# Antibody Fv mutations against a DUF3806 domain-containing protein

The target is a DUF3806 domain-containing protein from Streptomycetaceae.

Target sequence: MENRFPGHRDDRRAAARTTRQASEHDRELAMTEMYAECGLLRELAESAGVRLDDTVDSLTALDQLLPRWRDDPQVSQWLGTDAGLYLGTVIRRGVPGARWRLAADGRPLMVLGTGFELDATAIGRDWAEQGAPQLAAVYRAAGDG

Starting Fv, numbered sequentially along each chain: VH: EVQLVESGGGLVKPGGSLKLSCTASGFTFKAFIMSWVRQTPEKRLEWVAFILNVLGKTYYPDTVKGRFTISRDNAENTLYLQMSSLKSEDTAIYYCARGKSHGLAYWGLGTTLTVSS VL: DIQMTQSPSSLSASLGGRVTITCKASQDTDNQVAWYQHKPGKGPRLLIHYNLFPLPGIPSRFSGSGSGRDYSFSISNLEPEDVATYYCLQNNKFESFGAGTKLELK

Structure prediction before any mutation:
């Protein structure tokens, strides 16, 4: 049995837009929650005496700790990705209007209120490999309107 | 050493209930998303639930939503799966697994649930 | 929902040989594909994450390749311990497993 409760066409279009907006919001919230895991990074930081509290100060602490980890092949495989997702988590929390979005190719992008898009995991991998840009500097730049 | 030990599996009649437990050691339990994944008799792997480390939100596929509840006790390093309204299709080996962002790197040995008349 | 179509469902190969298992995703997964080995009586063992990076202690004869929607996993220099079922997993959007590939030796 198809369409037991067909709606008026205009009502269905309005309901479809509202449902699509709610689904995009729910997906963004799910991304926010899942990308905040960063369990390997949180565990690594705790071993160095730093608790990651999702603040810009914790990004500064990571910037200072990087020289301890950067050349360790056991850490380098995942460090950049976790750090990038953590950076995005801190931006999402602290920069008004910032939201996660998946690119068409599946990359997690941090989209600022201005419309600028940051490739969070690419930034984190560059940071882990080269020491630059500093995570705290990216956060401050994202906050500049 | 990371260890995950499941328990609580058994034989249950259709419509019944059972609670699984998973005790974790060797890592900072509260820092990780935790998951239940099952292997069916046909050898298919299916995720069953996961629970976030931040705020504790839970997620389920439609096949178990409303019947299964994942929960965690971070003080006791223990993950739970409360199952109700069990069906024969729920017969499987149930695995506790750690993490999500980089794949499920650590799994227990599993506990078997059989739902049979 | 991202579906993972894994093939073949079974393989039979000789010691010292090479096999390749493929997974095709219904959507781009940004290389968030993992490969697992599963033997009866044990939990699944993660071999490769991000399609390319073996876990510590995993022999170099296990490898992954691909991107976008098309991913491959290869085992070279097959040994008796490689008899197992192999699964791909995407975890870009929730989690989806391939149906598995049973590997047997001739």
């Amino acid at each position: 049995m198809e369409n037991r409760f067909p709606g008026h066409r205009d009502d269905r279009r309005a309901a479809a837009r509202t449902t699509r907006q709610a689904s995009e919001h729910d997906r963004e919230l799910a991304m926010t929650e899942m990308y905040a895991e960063c369990g390997l990074l949180r565990e690594l930081a705790e071993s160095a005496g730093v608790r990651l509290d999702d603040t810009v100060d914790s990004l500064t602490a990571l910037d200072q700790l990087l020289p301890r980890w950067r050349d360790d092949p056991q850490v380098s495989q995942w460090l950049g990705t976790d750090a990038g997702l953590y950076l995005g988590t801190v931006i999402r929390r602290g920069v008004p209007g910032a939201r996660w979005r998946l690119a068409a190719d599946g990359r997690p992008l941090m989209v600022l209120g201005t419309g600028f898009e940051l490739d969070a995991t690419a930034i984190g991998r560059d940071w882990a490999e080269q020491g630059a840009p500093q995570l705290a500097a990216v956060y401050r730049a994202a906050g500049d309107g | 050493e990371v260890q995950l030990v499941e328990s609580g599996g058994g034989l249950v009649k259709p419509g019944g209930s059972l609670k699984l437990s998973c005790t974790a050691s060797g890592f900072t339990f509260k820092a990780f998303i935790m998951s239940w994944v099952r292997q069916t008799p046909e050898k298919r792997l299916e995720w069953v639930a996961f629970i976030l480390n931040v705020l504790g939100k839970t997620y389920y596929p439609d096949t178990v939503k409303g019947r299964f509840t994942i929960s965690r006790d971070n003080a006791e390093n223990t993950l739970y799966l409360q199952m109700s309204s069990l069906k024969s299709e729920d017969t499987a080996i149930y695995y506790c697994a750690r993490g999500k962002s980089h794949g499920l790197a650590y799994w227990g040995l599993g506990t078997t649930l059989t739902v049979s008349s | 929902d991202i579906q993972m179509t894994q093939s073949p469902s079974s393989l039979s190969a000789s010691l010292g040989g090479r096999v390749t298992i493929t997974c095709k995703a219904s959507q781009d997964t940004d290389n968030q594909v993992a490969w697992y080995q599963h033997k009866p009586g044990k939990g699944p063992r993660l071999l490769i994450h991000y399609n390319l990076f073996p876990l510590p202690g995993i022999p170099s004869r296990f490898s992954g390749s691909g991107s976008g929607r098309d991913y491959s996993f290869s085992i070279s220099n097959l040994e008796p311990e490689d008899v197992a079922t192999y699964y791909c997993l995407q975890n870009n959007k929730f989690e989806s497993f391939g149906a598995g590939t049973k590997l047997e030796l001739k």

All structures and outcomes here are computed predictions, and real binding may differ.

## Step 1

Heavy-chain phenylalanine 27 is mutated to methionine, phenylalanine 50 to valine and serine 101 to phenylalanine. The modelled interaction gets much weaker. In the parent sequence, heavy-chain Phe27 grazes target Glu43, Phe50 rests against target Met34, and Ser101 hydrogen bonds to target Glu37 through both backbone and side chain. Replacing that small hydroxyl side chain with a ring may disrupt the site, but the variant cannot be placed reliably.

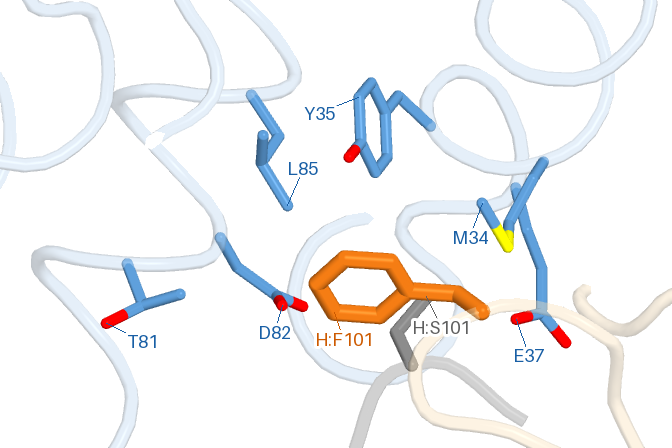
Heavy-chain serine 101 to phenylalanine near target Met34, Glu37 and Asp82, with the old side chain gray, the new one orange and target residues blue. In every panel, a dashed line is a polar contact in that particular model; the text follows the consensus of the predictions, so the two can differ.

## Step 2

Heavy-chain lysine 30 is mutated to arginine and phenylalanine 50 to tyrosine, with light-chain phenylalanine 53 to isoleucine. These mutations are expected to enhance affinity greatly, and the variant becomes the parent sequence. Heavy-chain Lys30 has no stable partner, whereas Arg30 forms a salt bridge with target Glu46, despite the nearby positive charge of target Arg51. Its broad guanidinium group may reach the carboxylate more readily. Heavy-chain Tyr50 gives up the contact with target Met34, and light-chain Ile53 just brushes target Gln77. The salt bridge is a plausible contributor, although no mutation is tested alone.

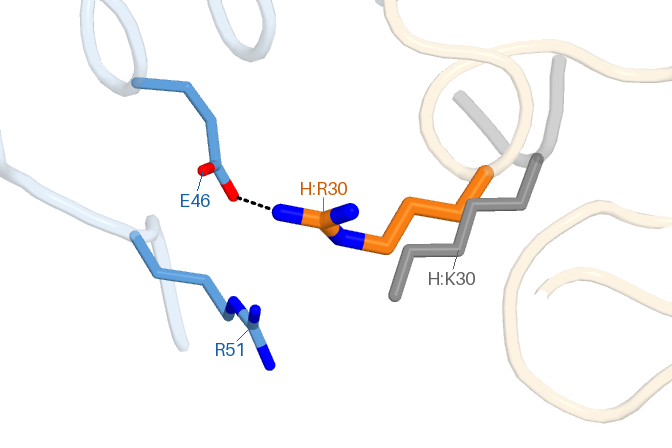
Heavy-chain lysine 30 to arginine beside target Glu46 and Arg51.

## Step 3

Heavy-chain arginine 30 to lysine and lysine 100 to glutamate are combined with light-chain asparagine 51 to isoleucine. Predicted affinity falls sharply, and no dependable binding mode emerges. Besides removing the bridging arginine, this step reverses the charge of heavy-chain Lys100, which lies against target Met34 and makes a backbone hydrogen bond with target Glu37. A carboxylate there may repel Glu37. Light-chain Asn51 has no persistent contact to lose.

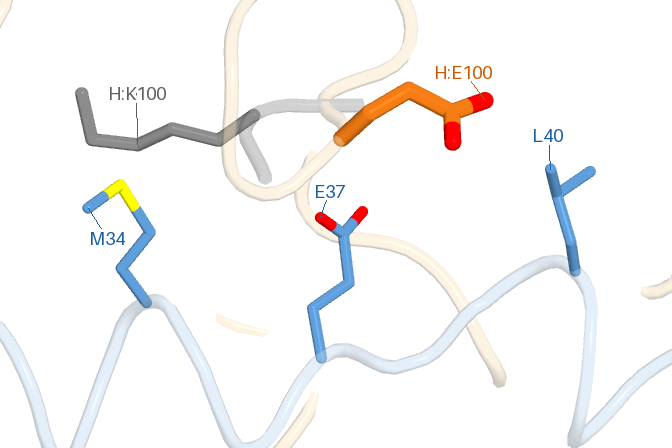
Heavy-chain lysine 100 to glutamate, overlaid on the parent pose near target Met34, Glu37 and Leu40.

## Step 4

The mutations are heavy-chain phenylalanine 32 to threonine and glycine 99 to lysine, plus light-chain aspartate 30 to isoleucine. The modelled interaction becomes far weaker, and its geometry is uncertain. Threonine probably cannot cover target Gly39, Leu40 and Glu43 as heavy-chain Phe32 does, and lysine may crowd the spot where Gly99 approaches target Glu37. Isoleucine also cannot reproduce the salt bridge from light-chain Asp30 to target Arg27.

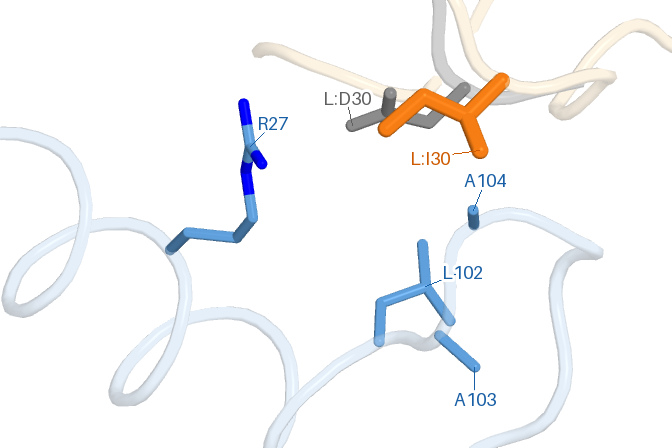
Light-chain aspartate 30 to isoleucine, overlaid on the parent pose near target Arg27 and Leu102.

## Step 5

Heavy-chain phenylalanine 27 to serine and lysine 57 to leucine accompany light-chain proline 56 to leucine. A large reduction in affinity is expected. The Fv adopts a different pose, in which heavy-chain Ser27 skims target Glu46 rather than Glu43, and light-chain Leu56 meets target Gln74 rather than Gln77. The salt bridge from heavy-chain Lys57 to target Glu33 disappears, and uncharged leucine finds no lasting partner, which may contribute to the rearrangement.

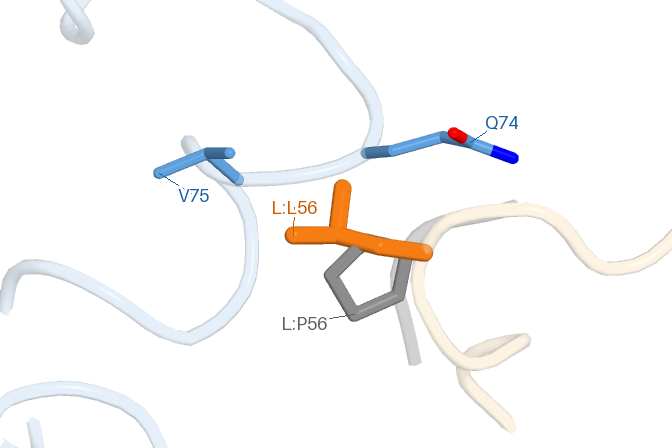
Light-chain proline 56 to leucine near target Gln74 and Val75, with the parent overlaid on the new pose.

## Step 6

Heavy-chain arginine 30 and alanine 31 are both mutated to serine, and light-chain asparagine 92 to aspartate. The result is a much weaker modelled interaction, with no trustworthy pose. Serine cannot replace the salt bridge from heavy-chain Arg30 to target Glu46, and it adds polarity where Ala31 sits against target Gly39. Light-chain Asn92 lies just within reach of target Arg27, but any attraction an aspartate offers there does not compensate.

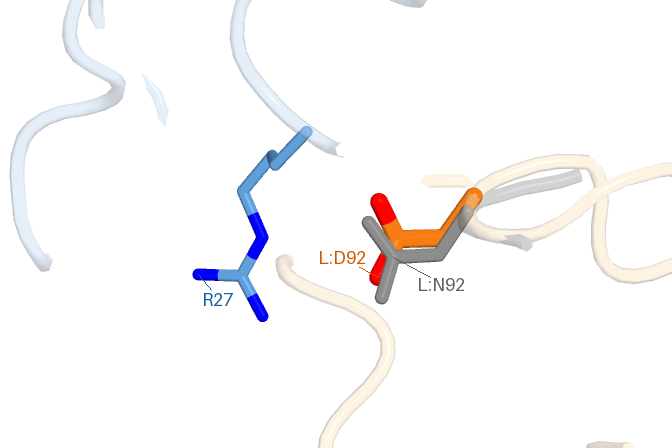
Light-chain asparagine 92 to aspartate, overlaid on the parent pose beside target Arg27.

## Step 7

This step changes heavy-chain lysine 100 to aspartate and serine 101 to tyrosine, and light-chain asparagine 51 to phenylalanine. It is expected to reduce affinity severely. In the parent sequence, both heavy-chain residues engage target Met34 and Glu37, while the light-chain residue has no regular partner. The new contacts are unresolved, but a negative charge and a bulky ring both seem ill suited to close approach to target Glu37.

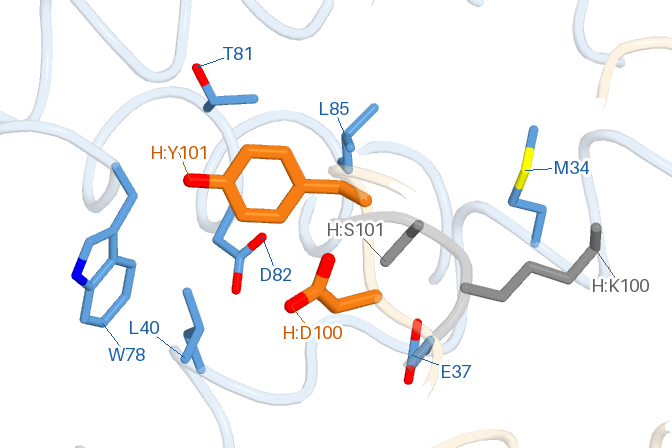
Heavy-chain lysine 100 to aspartate and serine 101 to tyrosine, overlaid on the parent pose near target Met34, Glu37 and Asp82.

## Step 8

Heavy-chain glycine 26 to asparagine and arginine 30 to serine are paired with light-chain asparagine 92 to methionine. The modelled interaction weakens greatly, leaving the Fv without a well-defined position. Heavy-chain Gly26 and light-chain Asn92 make little or no contact in the parent sequence, so loss of the salt bridge between heavy-chain Arg30 and target Glu46 is the simplest inference.

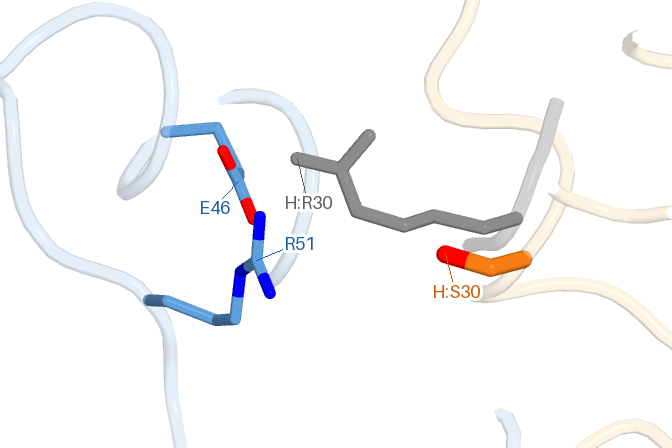
Heavy-chain arginine 30 to serine, overlaid on the parent pose beside target Glu46 and Arg51.

## Step 9

Heavy-chain glycine 26 and phenylalanine 27 are both mutated to proline, and light-chain asparagine 51 to isoleucine. The modelled interaction gets stronger, and this variant becomes the parent sequence. Direct contacts explain little: a glancing contact with target Glu43 passes from heavy-chain position 27 to 26, and light-chain position 51 remains unengaged. Elsewhere, heavy-chain Thr28 exchanges its backbone hydrogen bond to target Glu43 for a side-chain one, heavy-chain Ser101 settles against target Glu37, and light-chain Asp28 gains a salt bridge with target Arg27. Proline restricts backbone motion and may favorably shape the first heavy-chain loop, though the three mutations are not separated.

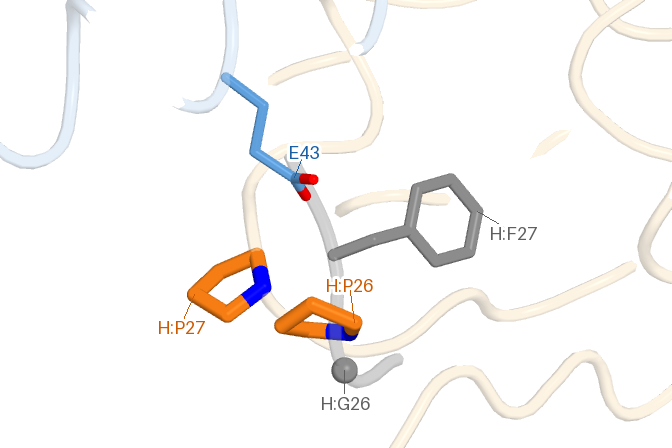
Heavy-chain glycine 26 to proline and phenylalanine 27 to proline near target Glu43.

## Step 10

In the heavy chain, phenylalanine 32 is mutated to tryptophan, asparagine 53 to valine and serine 101 to tyrosine. Expected affinity is greatly reduced, and the complex cannot be modelled with confidence. Heavy-chain Asn53 normally hydrogen bonds to the backbone of target Glu37, which a valine side chain cannot do. The larger rings may also overfill the spaces that heavy-chain Phe32 and Ser101 occupy against target Leu40 and Glu37, respectively.

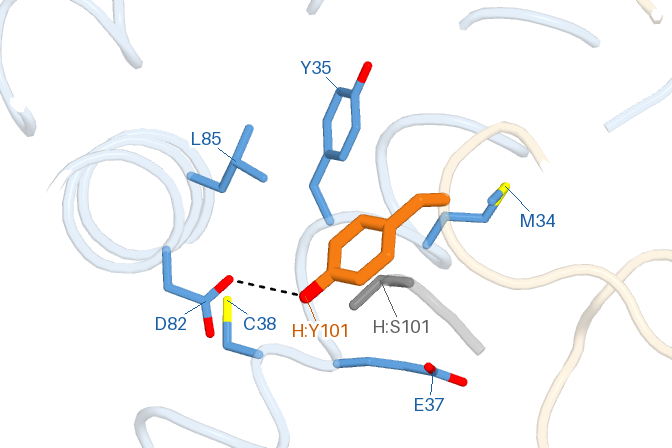
Heavy-chain serine 101 to tyrosine near target Met34, Glu37 and Asp82.

## Step 11

Heavy-chain alanine 31 to glycine is combined with light-chain tyrosine 50 to phenylalanine and asparagine 92 to leucine. Together they make the modelled interaction far weaker. Heavy-chain Ala31 fits against target Gly39 and Arg42, whereas Gly31 only grazes target Glu37. Both light-chain positions lose their marginal contacts. The pose shifts, bringing heavy-chain Ile33 against target Glu33 and Met34 but breaking the hydrogen bond from heavy-chain Thr28 to target Glu43. The alanine methyl group may help keep this loop seated.

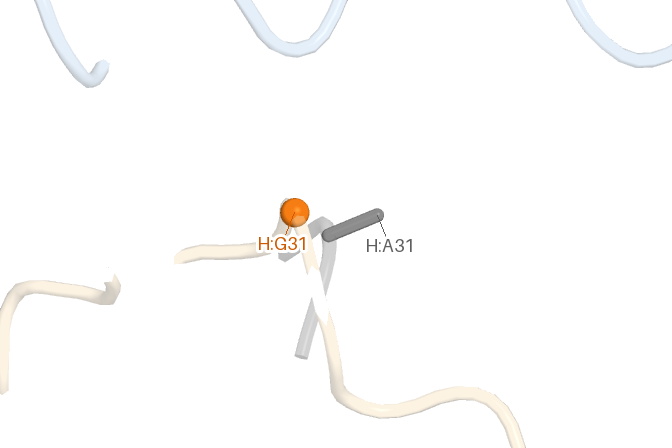
Heavy-chain alanine 31 to glycine, with the parent overlaid on the new pose.

## Step 12

The mutations are heavy-chain isoleucine 33 to serine, with light-chain threonine 29 to valine and aspartate 30 to tyrosine. They are expected to reduce affinity substantially. Heavy-chain Ser33 preserves the contacts with target Glu37, and light-chain position 29 stays unengaged. Light-chain Tyr30 lies against target Arg27 and Leu102, but the salt bridges to Arg27 from light-chain Asp30 and Asp28 are both lost. This suggests that aromatic packing is a poor substitute for charge pairing here.

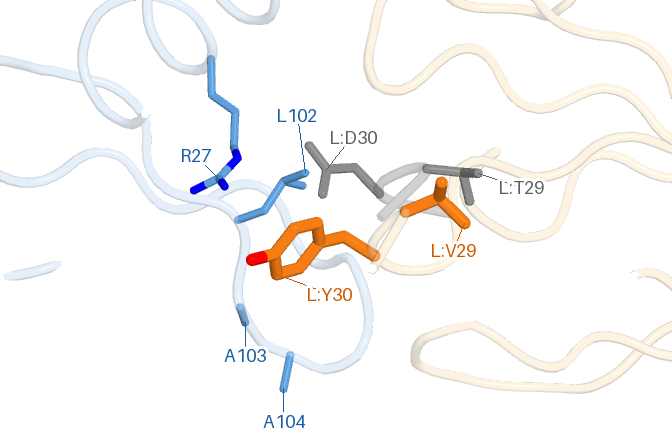
Light-chain aspartate 30 to tyrosine and threonine 29 to valine near target Arg27 and Leu102.

## Step 13

Heavy-chain tyrosine 59 to threonine and serine 101 to alanine accompany light-chain lysine 93 to arginine. A much weaker interaction is predicted. Heavy-chain Thr59 loses the tyrosine's packing and hydrogen bond with target Glu33, probably for lack of reach. Heavy-chain Ala101 keeps its packing and backbone hydrogen bond but has no hydroxyl to offer target Glu37. Light-chain position 93 loses a faint contact with target Asp26. The pose also moves, separating heavy-chain His102 from target Leu40 and light-chain Asp28 from target Arg27.

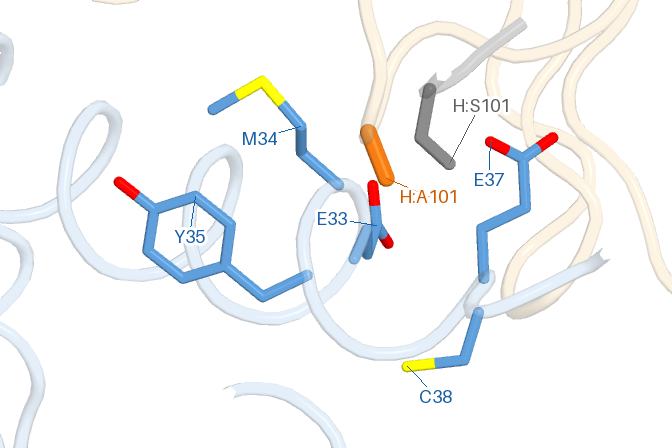
Heavy-chain serine 101 to alanine near target Glu33, Met34 and Glu37.

## Step 14

Heavy-chain isoleucine 33 is mutated to valine and leucine 52 to serine, with light-chain tyrosine 50 to phenylalanine. Predicted affinity drops steeply, and the placement of the Fv becomes unclear. The smaller side chains may loosen the packing of heavy-chain Ile33 against target Glu37 and of heavy-chain Leu52 against target Glu33. Light-chain Tyr50 only skims target Gly106, although a role for its hydroxyl cannot be excluded.

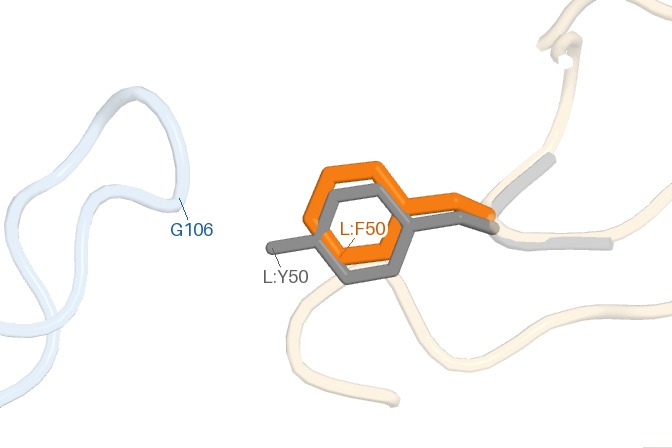
Light-chain tyrosine 50 to phenylalanine, overlaid on the parent pose near target Gly106.

## Step 15

Heavy-chain arginine 30 and isoleucine 33 are both mutated to serine, and heavy-chain histidine 102 to arginine. The modelled interaction is much weaker, with no reliable structure. Heavy-chain Ser33 retains its contacts in step 12, so likelier causes are the missing salt bridge to target Glu46 or a poor fit of arginine where heavy-chain His102 meets nonpolar target Leu40.

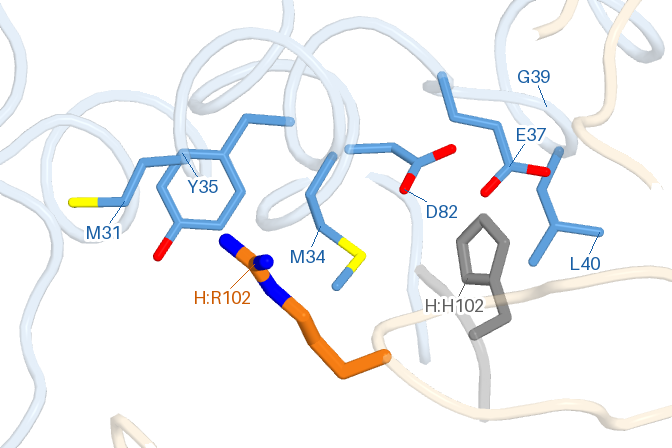
Heavy-chain histidine 102 to arginine, overlaid on the parent pose near target Glu37, Leu40 and Asp82.

## Final design and target preferences

The best design comes from step 9 and has a far stronger modelled interaction than the starting Fv. It carries heavy-chain Pro26, Pro27, Arg30 and Tyr50, with light-chain Ile51 and Ile53.

Final sequence: VH: EVQLVESGGGLVKPGGSLKLSCTASPPTFRAFIMSWVRQTPEKRLEWVAYILNVLGKTYYPDTVKGRFTISRDNAENTLYLQMSSLKSEDTAIYYCARGKSHGLAYWGLGTTLTVSS VL: DIQMTQSPSSLSASLGGRVTITCKASQDTDNQVAWYQHKPGKGPRLLIHYILIPLPGIPSRFSGSGSGRDYSFSISNLEPEDVATYYCLQNNKFESFGAGTKLELK

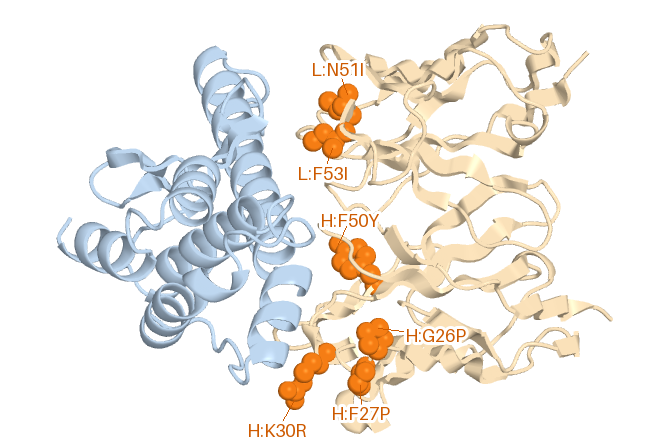
The final complex, with the target pale blue, the Fv pale orange and side chains that differ from the start as orange spheres.

The predictions favor a heavy chain that surrounds target Glu37 with hydrogen bonds from Ile33, Asn53, Lys100 and a small, hydroxyl-bearing Ser101. Other target glutamates take basic or polar heavy-chain partners: Lys57 and Tyr59 for Glu33, Thr28 for Glu43, and Arg30 for Glu46. Heavy-chain Ala31, Phe32 and His102 supply a methyl group and rings around target Gly39 and Leu40, while heavy-chain Leu52 adds nonpolar packing against target Glu33. Acidic light-chain residues 28 and 30 complement target Arg27.

Because every step combines mutations, individual preferences remain inferences. With that caveat, the predictions favor keeping these salt bridges and packing side chains, and avoiding acids at heavy-chain position 100, aromatic rings or loss of the hydroxyl at heavy-chain position 101, and serine in place of heavy-chain Arg30.